# Sequence Changes in a Helical Minibinder against Heat Shock Protein 15

The most distinctive residue of this site was a proline at the start of a target helix, with two glutamates close behind it. It gave the binder a firm, nonpolar surface beside a patch of negative charge. The target was bacterial heat shock protein 15, a small RNA-binding protein, and the binder was a 90-residue helical minibinder.

Target sequence: MAQQHNNSEEKVRLDKWLWAARFFKTRSLATDAITGGKVHLDGQRIKPSKAAQIGQILTIRTGFTERTVVITALAAKRGSATIAQQLYQETPESIEQREQQSKQRQVANLSMSRERGTGRPTKKDRRKLQDWKKGD

Starting design: NRRLRMLKREMKRLLRLARRDPALLEPSYRRLYRIHRELTRFSGEEARRSMRFLRRIVAKFIALLKALARAAANGGSEEYEAAAAVEDDE

Predicted complex (target, then binder):
Amino acid sequence: MAQQHNNSEEKVRLDKWLWAARFFKTRSLATDAITGGKVHLDGQRIKPSKAAQIGQILTIRTGFTERTVVITALAAKRGSATIAQQLYQETPESIEQREQQSKQRQVANLSMSRERGTGRPTKKDRRKLQDWKKGD
Amino acid sequence: NRRLRMLKREMKRLLRLARRDPALLEPSYRRLYRIHRELTRFSGEEARRSMRFLRRIVAKFIALLKALARAAANGGSEEYEAAAAVEDDE
């Protein structure tokens, strides 16, 4: 009962962590997303006050996009986008699912990507292997 | 629950494999996400304990991934070997 959870010394709440990691522009939006069921920890709804811990796996829904990420570092302050990207890593399955969904939307648009369709393919193909090679 | 105990053994095995051979780190890490997905289908206290155990294993894998990346940047392997030897602390 009086476990570390109640006496936690590093109290980075998940709503604050989500804001620091730049999933939401404001902490209030992160809190609203959690209470609205847009964020699950290990497949279950959570409270905004739940403590963030390295190794937690979150499913985060923003608009029509859903991402599954693992917390790789904690932060209580919102830094640059580069720093924010170092706080988590999207799972390979999540990346693959988003790529499949993007392809399905292209096909459904019937424009065939080669005919000046939406989604001009830039050289920046997803798959950020460099991020895990650098340890962050 | 027999399935949950089997999954815990698998998580331990994956960590041992990754510690022995960095080439197995990424395949083992991917398998942990399959285990995670399966664990989300269970409920109850034993399932919650299993999920907490998985979180600790994933945290150890994250440390190994970071050590591997540092080793590659520095052209050596000592950072990975040091990280792999820390398993006993949890």
């Amino acid at each position: 009962m009086a476990q570390q959870h109640n006496n936690s010394e590093e109290k980075v709440r998940l709503d604050k962590w989500l804001w620091a990691a730049r999933f939401f522009k404001t902490r209030s939006l992160a809190t609203d997303a959690i209470t609205g069921g847009k964020v699950h920890l290990d497949g279950q709804r959570i409270k905004p006050s739940k403590a963030a811990q390295i190794g937690q796996i979150l499913t985060i829904r923003t608009g029509f996009t859903e991402r599954t990420v693992v917390i790789t570092a904690l932060a209580a302050k919102r830094g640059s986008a580069t720093i924010a990207q170092q706080l988590y890593q999207e799972t390979p399955e999540s990346i693959e699912q988003r790529e499949q969904q993007s392809k399905q939307r292209q096909v459904a648009n019937l424009s065939m990507s080669r005919e000046r369709g939406t989604g001009r393919p830039t050289k920046k193909d997803r798959r950020k292997l460099q991020d895990w090679k650098k340890g962050d | 629950n027999r399935r949950l105990r089997m999954l815990k053994r698998e998580m331990k095995r994956l960590l041992r494999l990754a510690r022995r051979d960095p080439a197995l780190l990424e395949p083992s890490y991917r398998r942990l996400y399959r285990i995670h997905r399966e664990l989300t289908r269970f409920s109850g206290e034993e399932a919650r304990r299993s999920m907490r155990f998985l979180r600790r294993i994933v945290a150890k894998f994250i440390a190994l991934l970071k050590a591997l990346a540092r080793a590659a940047a520095n052209g050596g392997s000592e950072e990975y070997e040091a990280a792999a030897a820390v398993e006993d602390d949890e």

The proline was P92, and the glutamates were E93 and E96. The rest of the site comprised a loop at D42 and G43, a stretch from Q53 to I57, and a strand and loop from V70 to A73, with Q89 and T91 nearby. In the starting design, helix 2 of the binder used R30, Y33 and R37 around P92 and its glutamates, and H36 and T40 near D42. Helix 3 placed R55, V58 and A59 along Q53 to Q56, and I62 and K66 at T72. L65 lay against the target's W132.

All structures were modelled, and each effect on binding was a computational verdict, taken from how a structure prediction model scored the interface. Nothing was measured, so whether any of these designs truly binds is unknown. Each mutant was built on the working design, meaning the best predicted design up to that point.

1. The first mutant carried three changes: H to W at position 36, A to F at position 59 and L to N at position 68. It was a far poorer predicted binder than the working design, which stayed as it was. In the working design, H36 hydrogen-bonded to the target's D42 and also touched I57, A59 lay against I54, and L68 had no steady contact. The model gave no reliable pose for the mutant, so its new contacts could not be read. Size may have mattered, since W36 and F59 are both much bulkier than the residues they replaced, but the three changes were not separated.

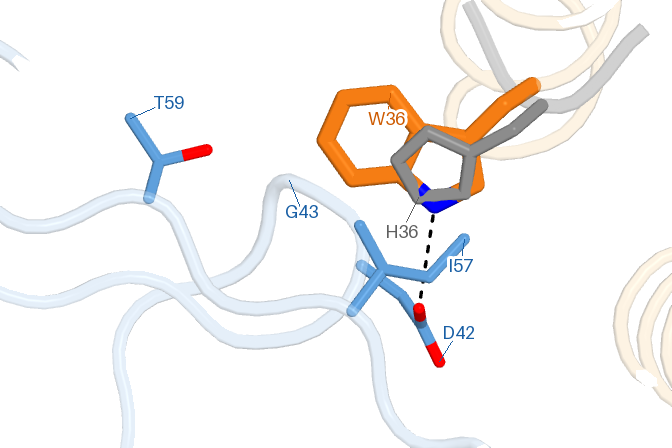
The change H to W at position 36, with the old side chain in gray, the new one in orange and the target's D42, G43, I57 and T59 in blue. Dashes in these pictures mark polar contacts in a single prediction; the text goes by what most predictions agree on, which may be fewer bonds.

2. The next mutant combined R to T at position 34, K to R at position 66 and A to N at position 69. It came out behind the working design in the prediction and was not kept. K66, on helix 3, had hydrogen-bonded to the backbone of the target's T72; R34 made no steady contact, and A69 only grazed G135. The mutant's pose was not dependable. Arginine shares lysine's positive charge and can also hydrogen-bond, so simple chemistry at position 66 did not explain the loss, and no single change could be blamed.

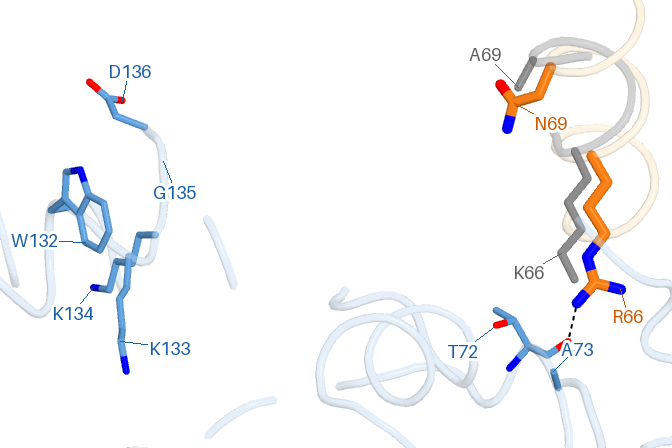
The changes K to R at position 66 and A to N at position 69, near the target's T72, A73, W132, K133, K134, G135 and D136.

3. Here Y became N at position 33, R became E at position 37 and L became V at position 68. The combination was expected to hurt binding badly, and the working design was retained. Y33 had covered the target's I57, T91 and P92, and R37 had formed a salt bridge with E93, while L68 had no steady contact. No trustworthy pose emerged for the mutant. Charge offered a likely reason: E37 would put a negative group where a positive one had faced E93. The share owed to losing the tyrosine remained unknown.

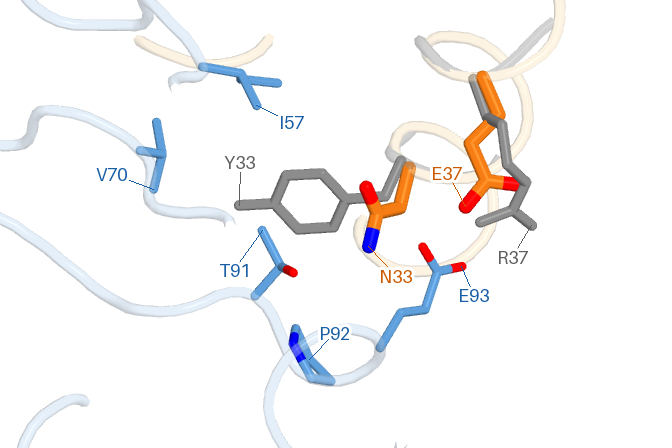
The changes Y to N at position 33 and R to E at position 37, laid onto the earlier design's pose, with the target's I57, V70, T91, P92 and E93.

4. A single change, A to G at position 47 near the start of helix 3, followed. This mutant underperformed the working design in silico and was set aside. Neither A47 nor G47 had a steady contact with the target. The one recorded difference lay elsewhere on the same helix, where R55 no longer lay against the target's Q56. How a change at position 47 led to that loss was not clear from the contacts.

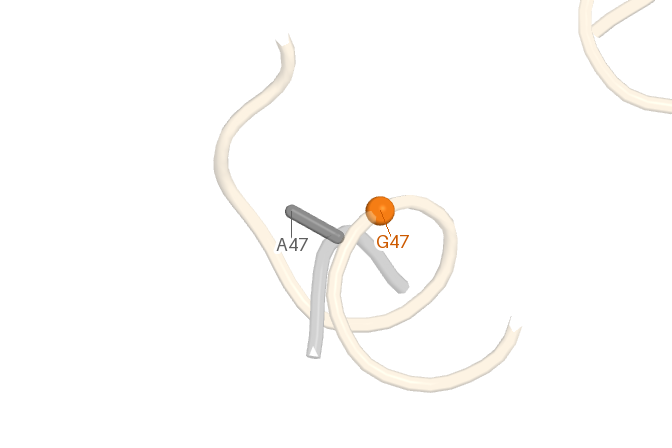
The change A to G at position 47, with no target residue close enough to be drawn.

5. On helix 2, S was changed to A at position 28. The mutant was a poorer predicted binder, so S28 stayed. Neither side chain reached the target steadily, yet R55 on helix 3 again lost its contact with the target's Q56. The change removed a hydroxyl group, but the contacts did not show why that should matter to the interface.

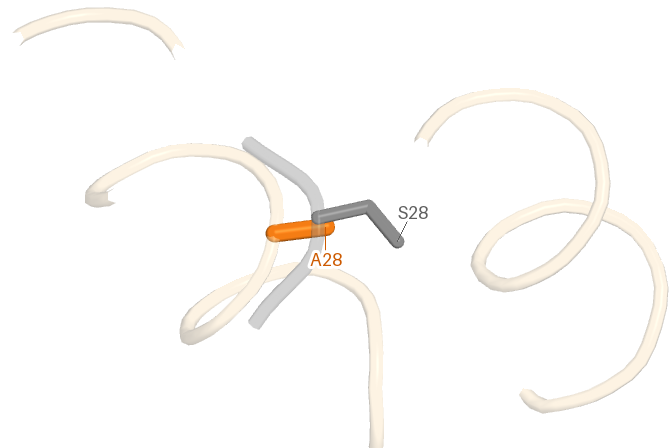
The change S to A at position 28, with no target residue close enough to be drawn.

6. Three changes were made together: V to T at position 58, L to Q at position 65 and E to D at position 79. The mutant outperformed its predecessor in silico, and all three changes were carried into the working design. On helix 3, T58 kept V58's contact with the target's G55. L65 had lain against W132, whereas Q65 hydrogen-bonded to Q89. Position 79, on helix 4, had no steady contact before or after. The new polar contact at Q89 may have contributed, but the gain belonged to the set as a whole.

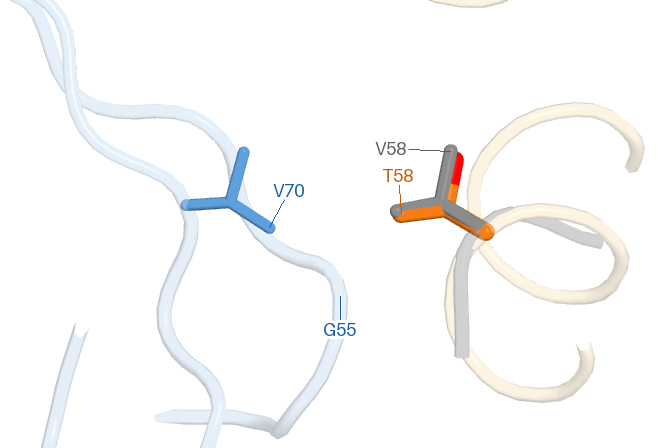
The change V to T at position 58, beside the target's G55 and V70.

7. At position 30 on helix 2, R was changed to H. The prediction placed this mutant level with the working design, and R30 was retained. In the working design of that stage, R30 lay against the target's P92, and H30 did the same. Both side chains can rest on a proline, which probably explains why the exchange made so little difference.

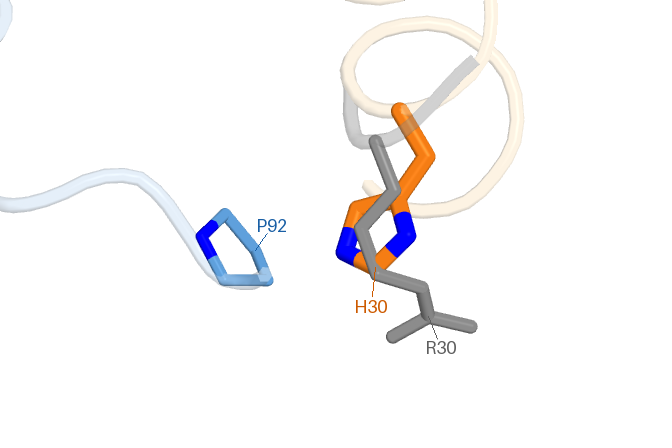
The change R to H at position 30, beside the target's P92.

8. This mutant joined R to V at position 30, Y to T at position 33 and Q to L at position 65. It fell far behind the working design in the prediction and was dropped. Before the changes, R30 touched the target's P92, Y33 covered T91 and E93, and Q65 hydrogen-bonded to Q89. Afterwards the model offered no pose firm enough to interpret. T33 lacks the broad aromatic ring of tyrosine, a plausible source of weakness, though the other two changes could have contributed as much.

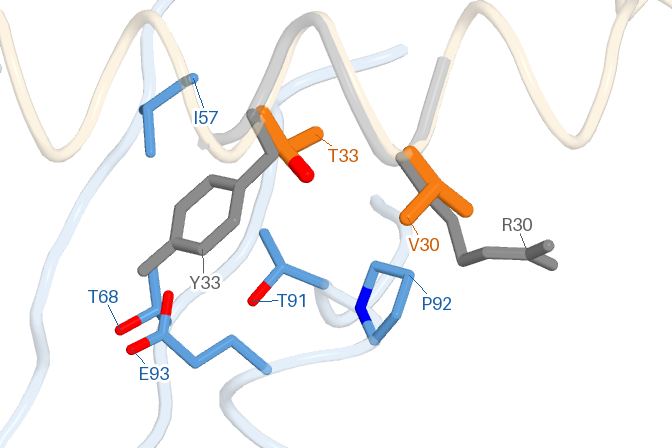
The changes Y to T at position 33 and R to V at position 30, laid onto the earlier design's pose, with the target's I57, T68, T91, P92 and E93.

9. The change A to G at position 47 was made again, now in a working design that contained T58, Q65 and D79. This time the mutant came out ahead in the prediction, and G47 was carried forward. As before, neither alanine nor glycine touched the target steadily, and no other contact was seen to change. The same change had been predicted to hurt in the starting design, so its effect depended on the surrounding sequence. The contacts did not reveal how.

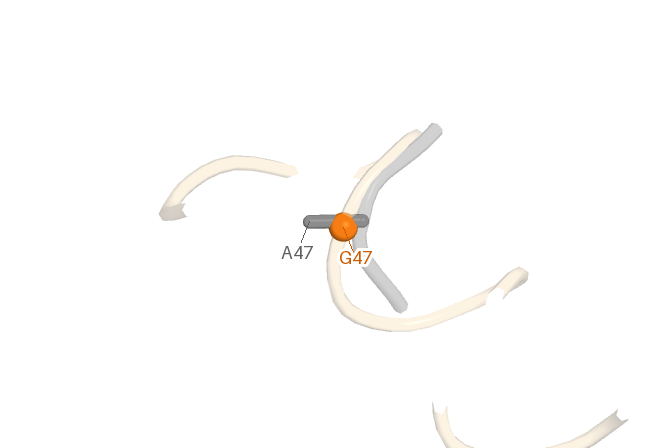
The change A to G at position 47 in the later design, with no target residue close enough to be drawn.

10. Y was changed to M at position 29 on helix 2. The mutant was a better predicted binder, and M29 joined the working design. Y29 had only brushed the target's V70 and Q89, and M29 made just a slight contact with Q89. Elsewhere on the helix, T40 now lay against D42. That added contact may have helped, but the direct contacts at position 29 did not account for the gain.

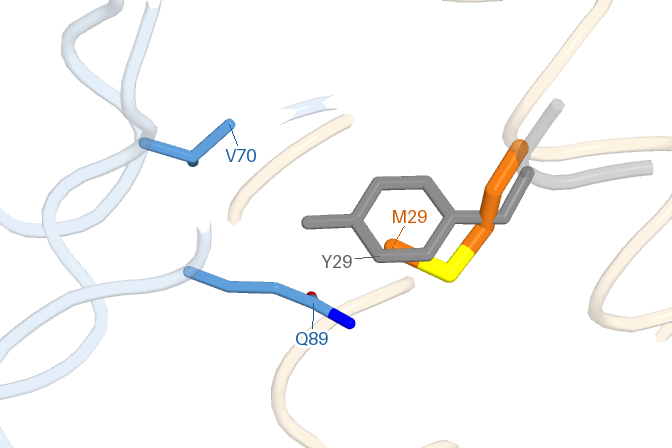
The change Y to M at position 29, near the target's V70 and Q89.

11. In the loop near the binder's C-terminus, V was changed to E at position 86. In silico the mutant neither gained nor lost ground, and V86 stayed. Neither side chain had a steady contact with the target. A new negative charge this far from the interface would be expected to have little direct effect.

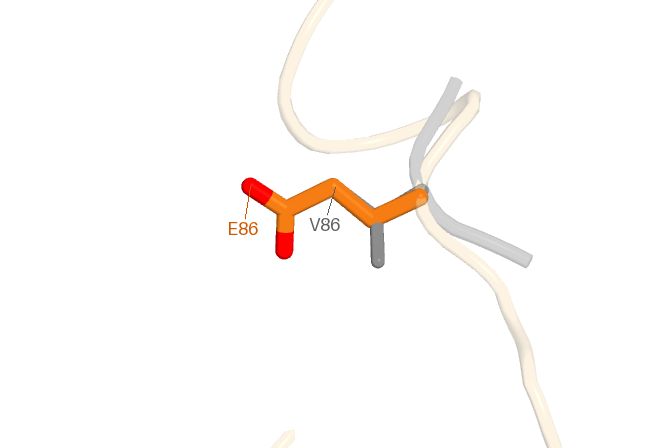
The change V to E at position 86, with no target residue close enough to be drawn.

12. At position 62 on helix 3, I was changed to V. The mutant matched the working design in the prediction, and I62 was kept. Both side chains lay against the target's I54 and T72. Valine is slightly smaller but equally nonpolar, which probably let it fill the same role.

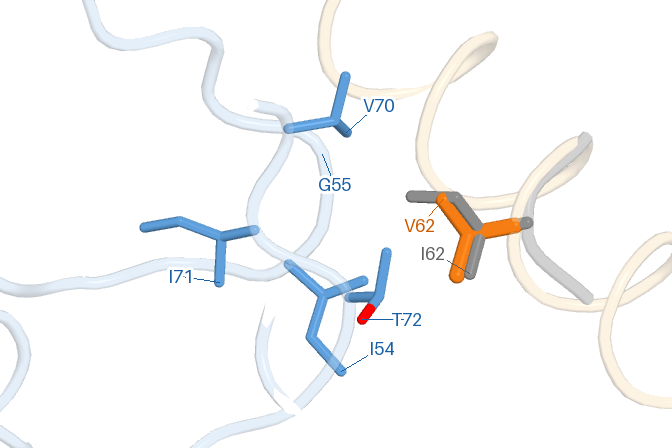
The change I to V at position 62, with the target's I54, G55, V70, I71 and T72.

13. Another triple mutant had H to L at position 36, A to F at position 59 and D to Y at position 89. It was expected to bind far less well than the working design, which was left unchanged. H36 had hydrogen-bonded to the target's D42 and touched I57, A59 had met I54, and D89 had no steady contact. The mutant's pose was too uncertain to read. Leucine cannot replace histidine's hydrogen bond to D42, which may be part of the reason, but the bulkier F59 was present too.

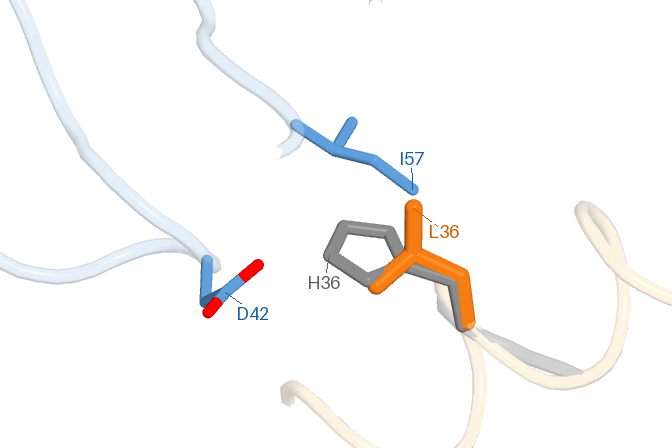
The change H to L at position 36, laid onto the earlier design's pose, with the target's D42 and I57.

14. The following mutant combined R to N at position 30, H to R at position 36 and I to A at position 62. It was a much poorer predicted binder and was rejected. By this stage R30 both lay against the target's P92 and formed a salt bridge with E96. H36 held D42 and touched I57, and I62 covered I54 and T72. No dependable pose was obtained. Uncharged N30 could not keep the salt bridge, a reasonable partial explanation, although the changes were never tested apart.

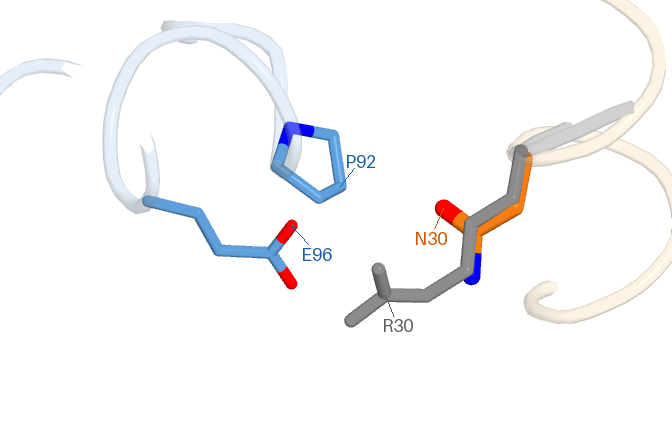
The change R to N at position 30, laid onto the earlier design's pose, with the target's P92 and E96.

15. R was changed to Q at position 55 on helix 3. The prediction showed no real difference, so R55 remained. R55 had hydrogen-bonded to the target's Q53 and lain against Q53, G55 and Q56. Q55 hydrogen-bonded instead to the backbone of I54 and still touched G55 and Q56. Glutamine is uncharged but polar, so a hydrogen bond here may matter more than a positive charge.

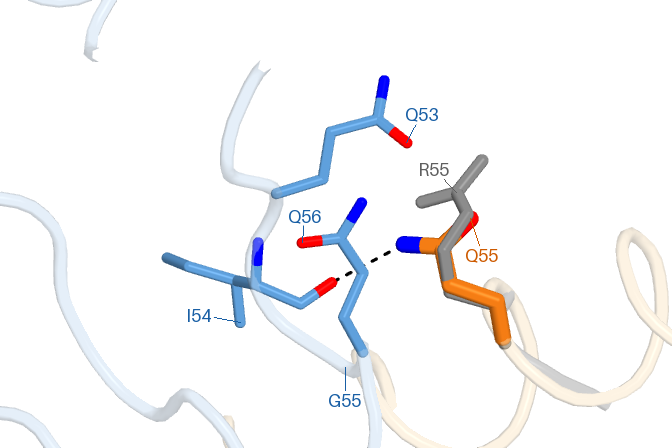
The change R to Q at position 55, with the target's Q53, I54, G55 and Q56.

16. Position 62 was changed again, this time from I to L. The mutant underperformed in silico, and I62 was retained. L62 kept its contact with the target's T72 but lost I54. Nearby, A59 also left I54, and K66 lost its hydrogen bond to the backbone of T72, while T40 gained a contact with G43. Leucine is as large and as nonpolar as isoleucine, so the lower prediction probably reflected these lost contacts rather than size or polarity.

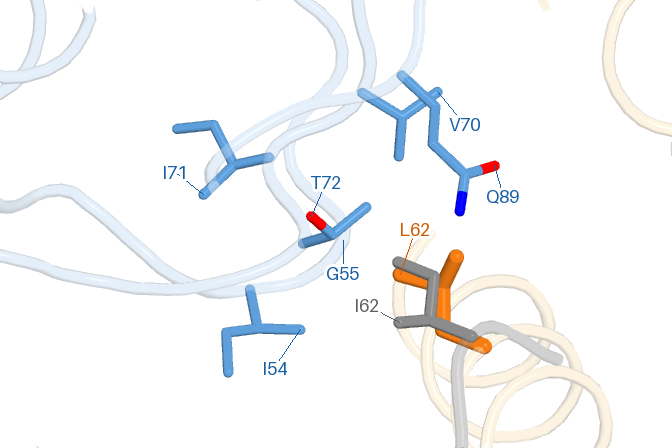
The change I to L at position 62, with the target's I54, G55, V70, I71, T72 and Q89.

17. Three changes were combined: Y to F at position 33, I to V at position 62 and K to M at position 66. The mutant came out behind the working design in the prediction and was not adopted. F33 still covered the target's I57, V70, T91 and P92, and V62 kept I54 and T72. M66, however, only grazed T72 and lost K66's hydrogen bond to its backbone. Further away, R30 lost its salt bridge with E96 and R55 its contact with Q53, while T40 gained G43. Methionine's lack of charge and hydrogen-bonding ability may have contributed, but Y to F was not tested alone.

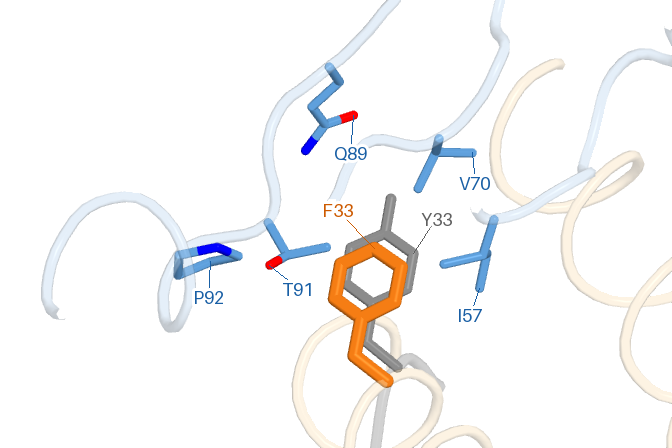
The change Y to F at position 33, with the target's I57, V70, Q89, T91 and P92.

18. At position 55, R was changed to I. This mutant was a poorer predicted binder, and R55 stayed in place. I55 kept contact with the target's G55 and Q56 but lost the hydrogen bond to Q53 and the contact with that residue. T40 picked up G43. A nonpolar side chain cannot make the hydrogen bonds available to arginine or glutamine, which probably explains the loss.

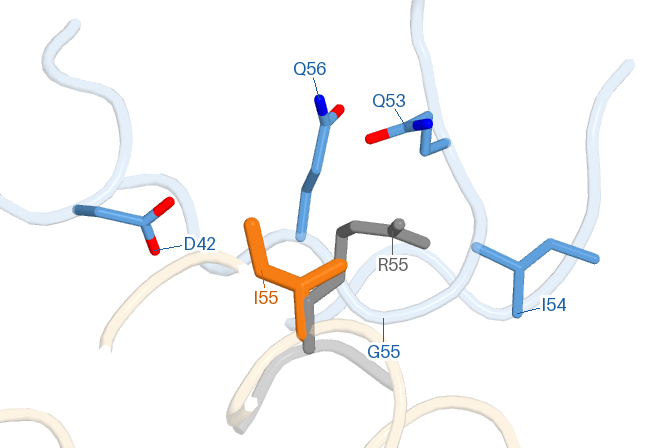
The change R to I at position 55, with the target's D42, Q53, I54, G55 and Q56.

The best predicted design was therefore the one that carried M29, G47, T58, Q65 and D79. It was predicted to be a far better binder than the starting design, and its modelled interface was confident.

Final design: NRRLRMLKREMKRLLRLARRDPALLEPSMRRLYRIHRELTRFSGEEGRRSMRFLRRITAKFIALQKALARAAANGGSEDYEAAAAVEDDE

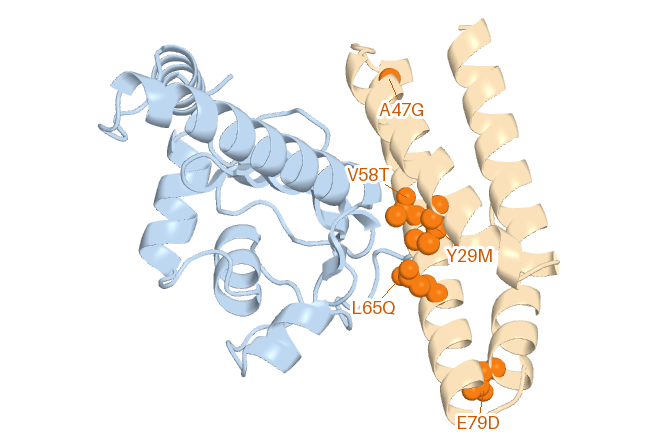
The whole final complex, with the target in pale blue, the binder in pale orange and the side chains that differ from the start as orange spheres.

Taken together, the predictions favored a binder that matched three kinds of surface on this target. Around P92, they favored an aromatic residue at position 33 and positive charge at positions 30 and 37, facing E96 and E93. Histidine was tolerated at position 30, but asparagine and valine appeared there only in failed combinations. The losses at positions 33 and 37 also came from combinations, so those preferences remain provisional.

Near D42, histidine at position 36 was the favored residue. Tryptophan, leucine and arginine all coincided with large predicted losses, but never alone. T40 and M51 also touched D42 in the final model, although neither was varied.

Along Q53 to Q56, position 55 called for a polar side chain able to hydrogen-bond: glutamine matched arginine, whereas isoleucine was worse. A small residue at position 59 seemed prudent, since phenylalanine appeared there in two failed combinations. At position 62, next to I54 and T72, isoleucine or valine was preferable to leucine, while alanine was tried only in a failed combination. Lysine at position 66 was worth keeping for its hydrogen bond to the backbone of T72, and glutamine at position 65 for its bond to Q89, though neither was tested in isolation.

The main things to avoid were negative charge facing E93 or E96, a nonpolar residue at position 55, and added bulk against I54. Positions 28, 29 and 47 shifted the prediction with little or no direct contact, and glycine at position 47 reversed its effect as the sequence around it changed. Such positions are best retested whenever the working design changes.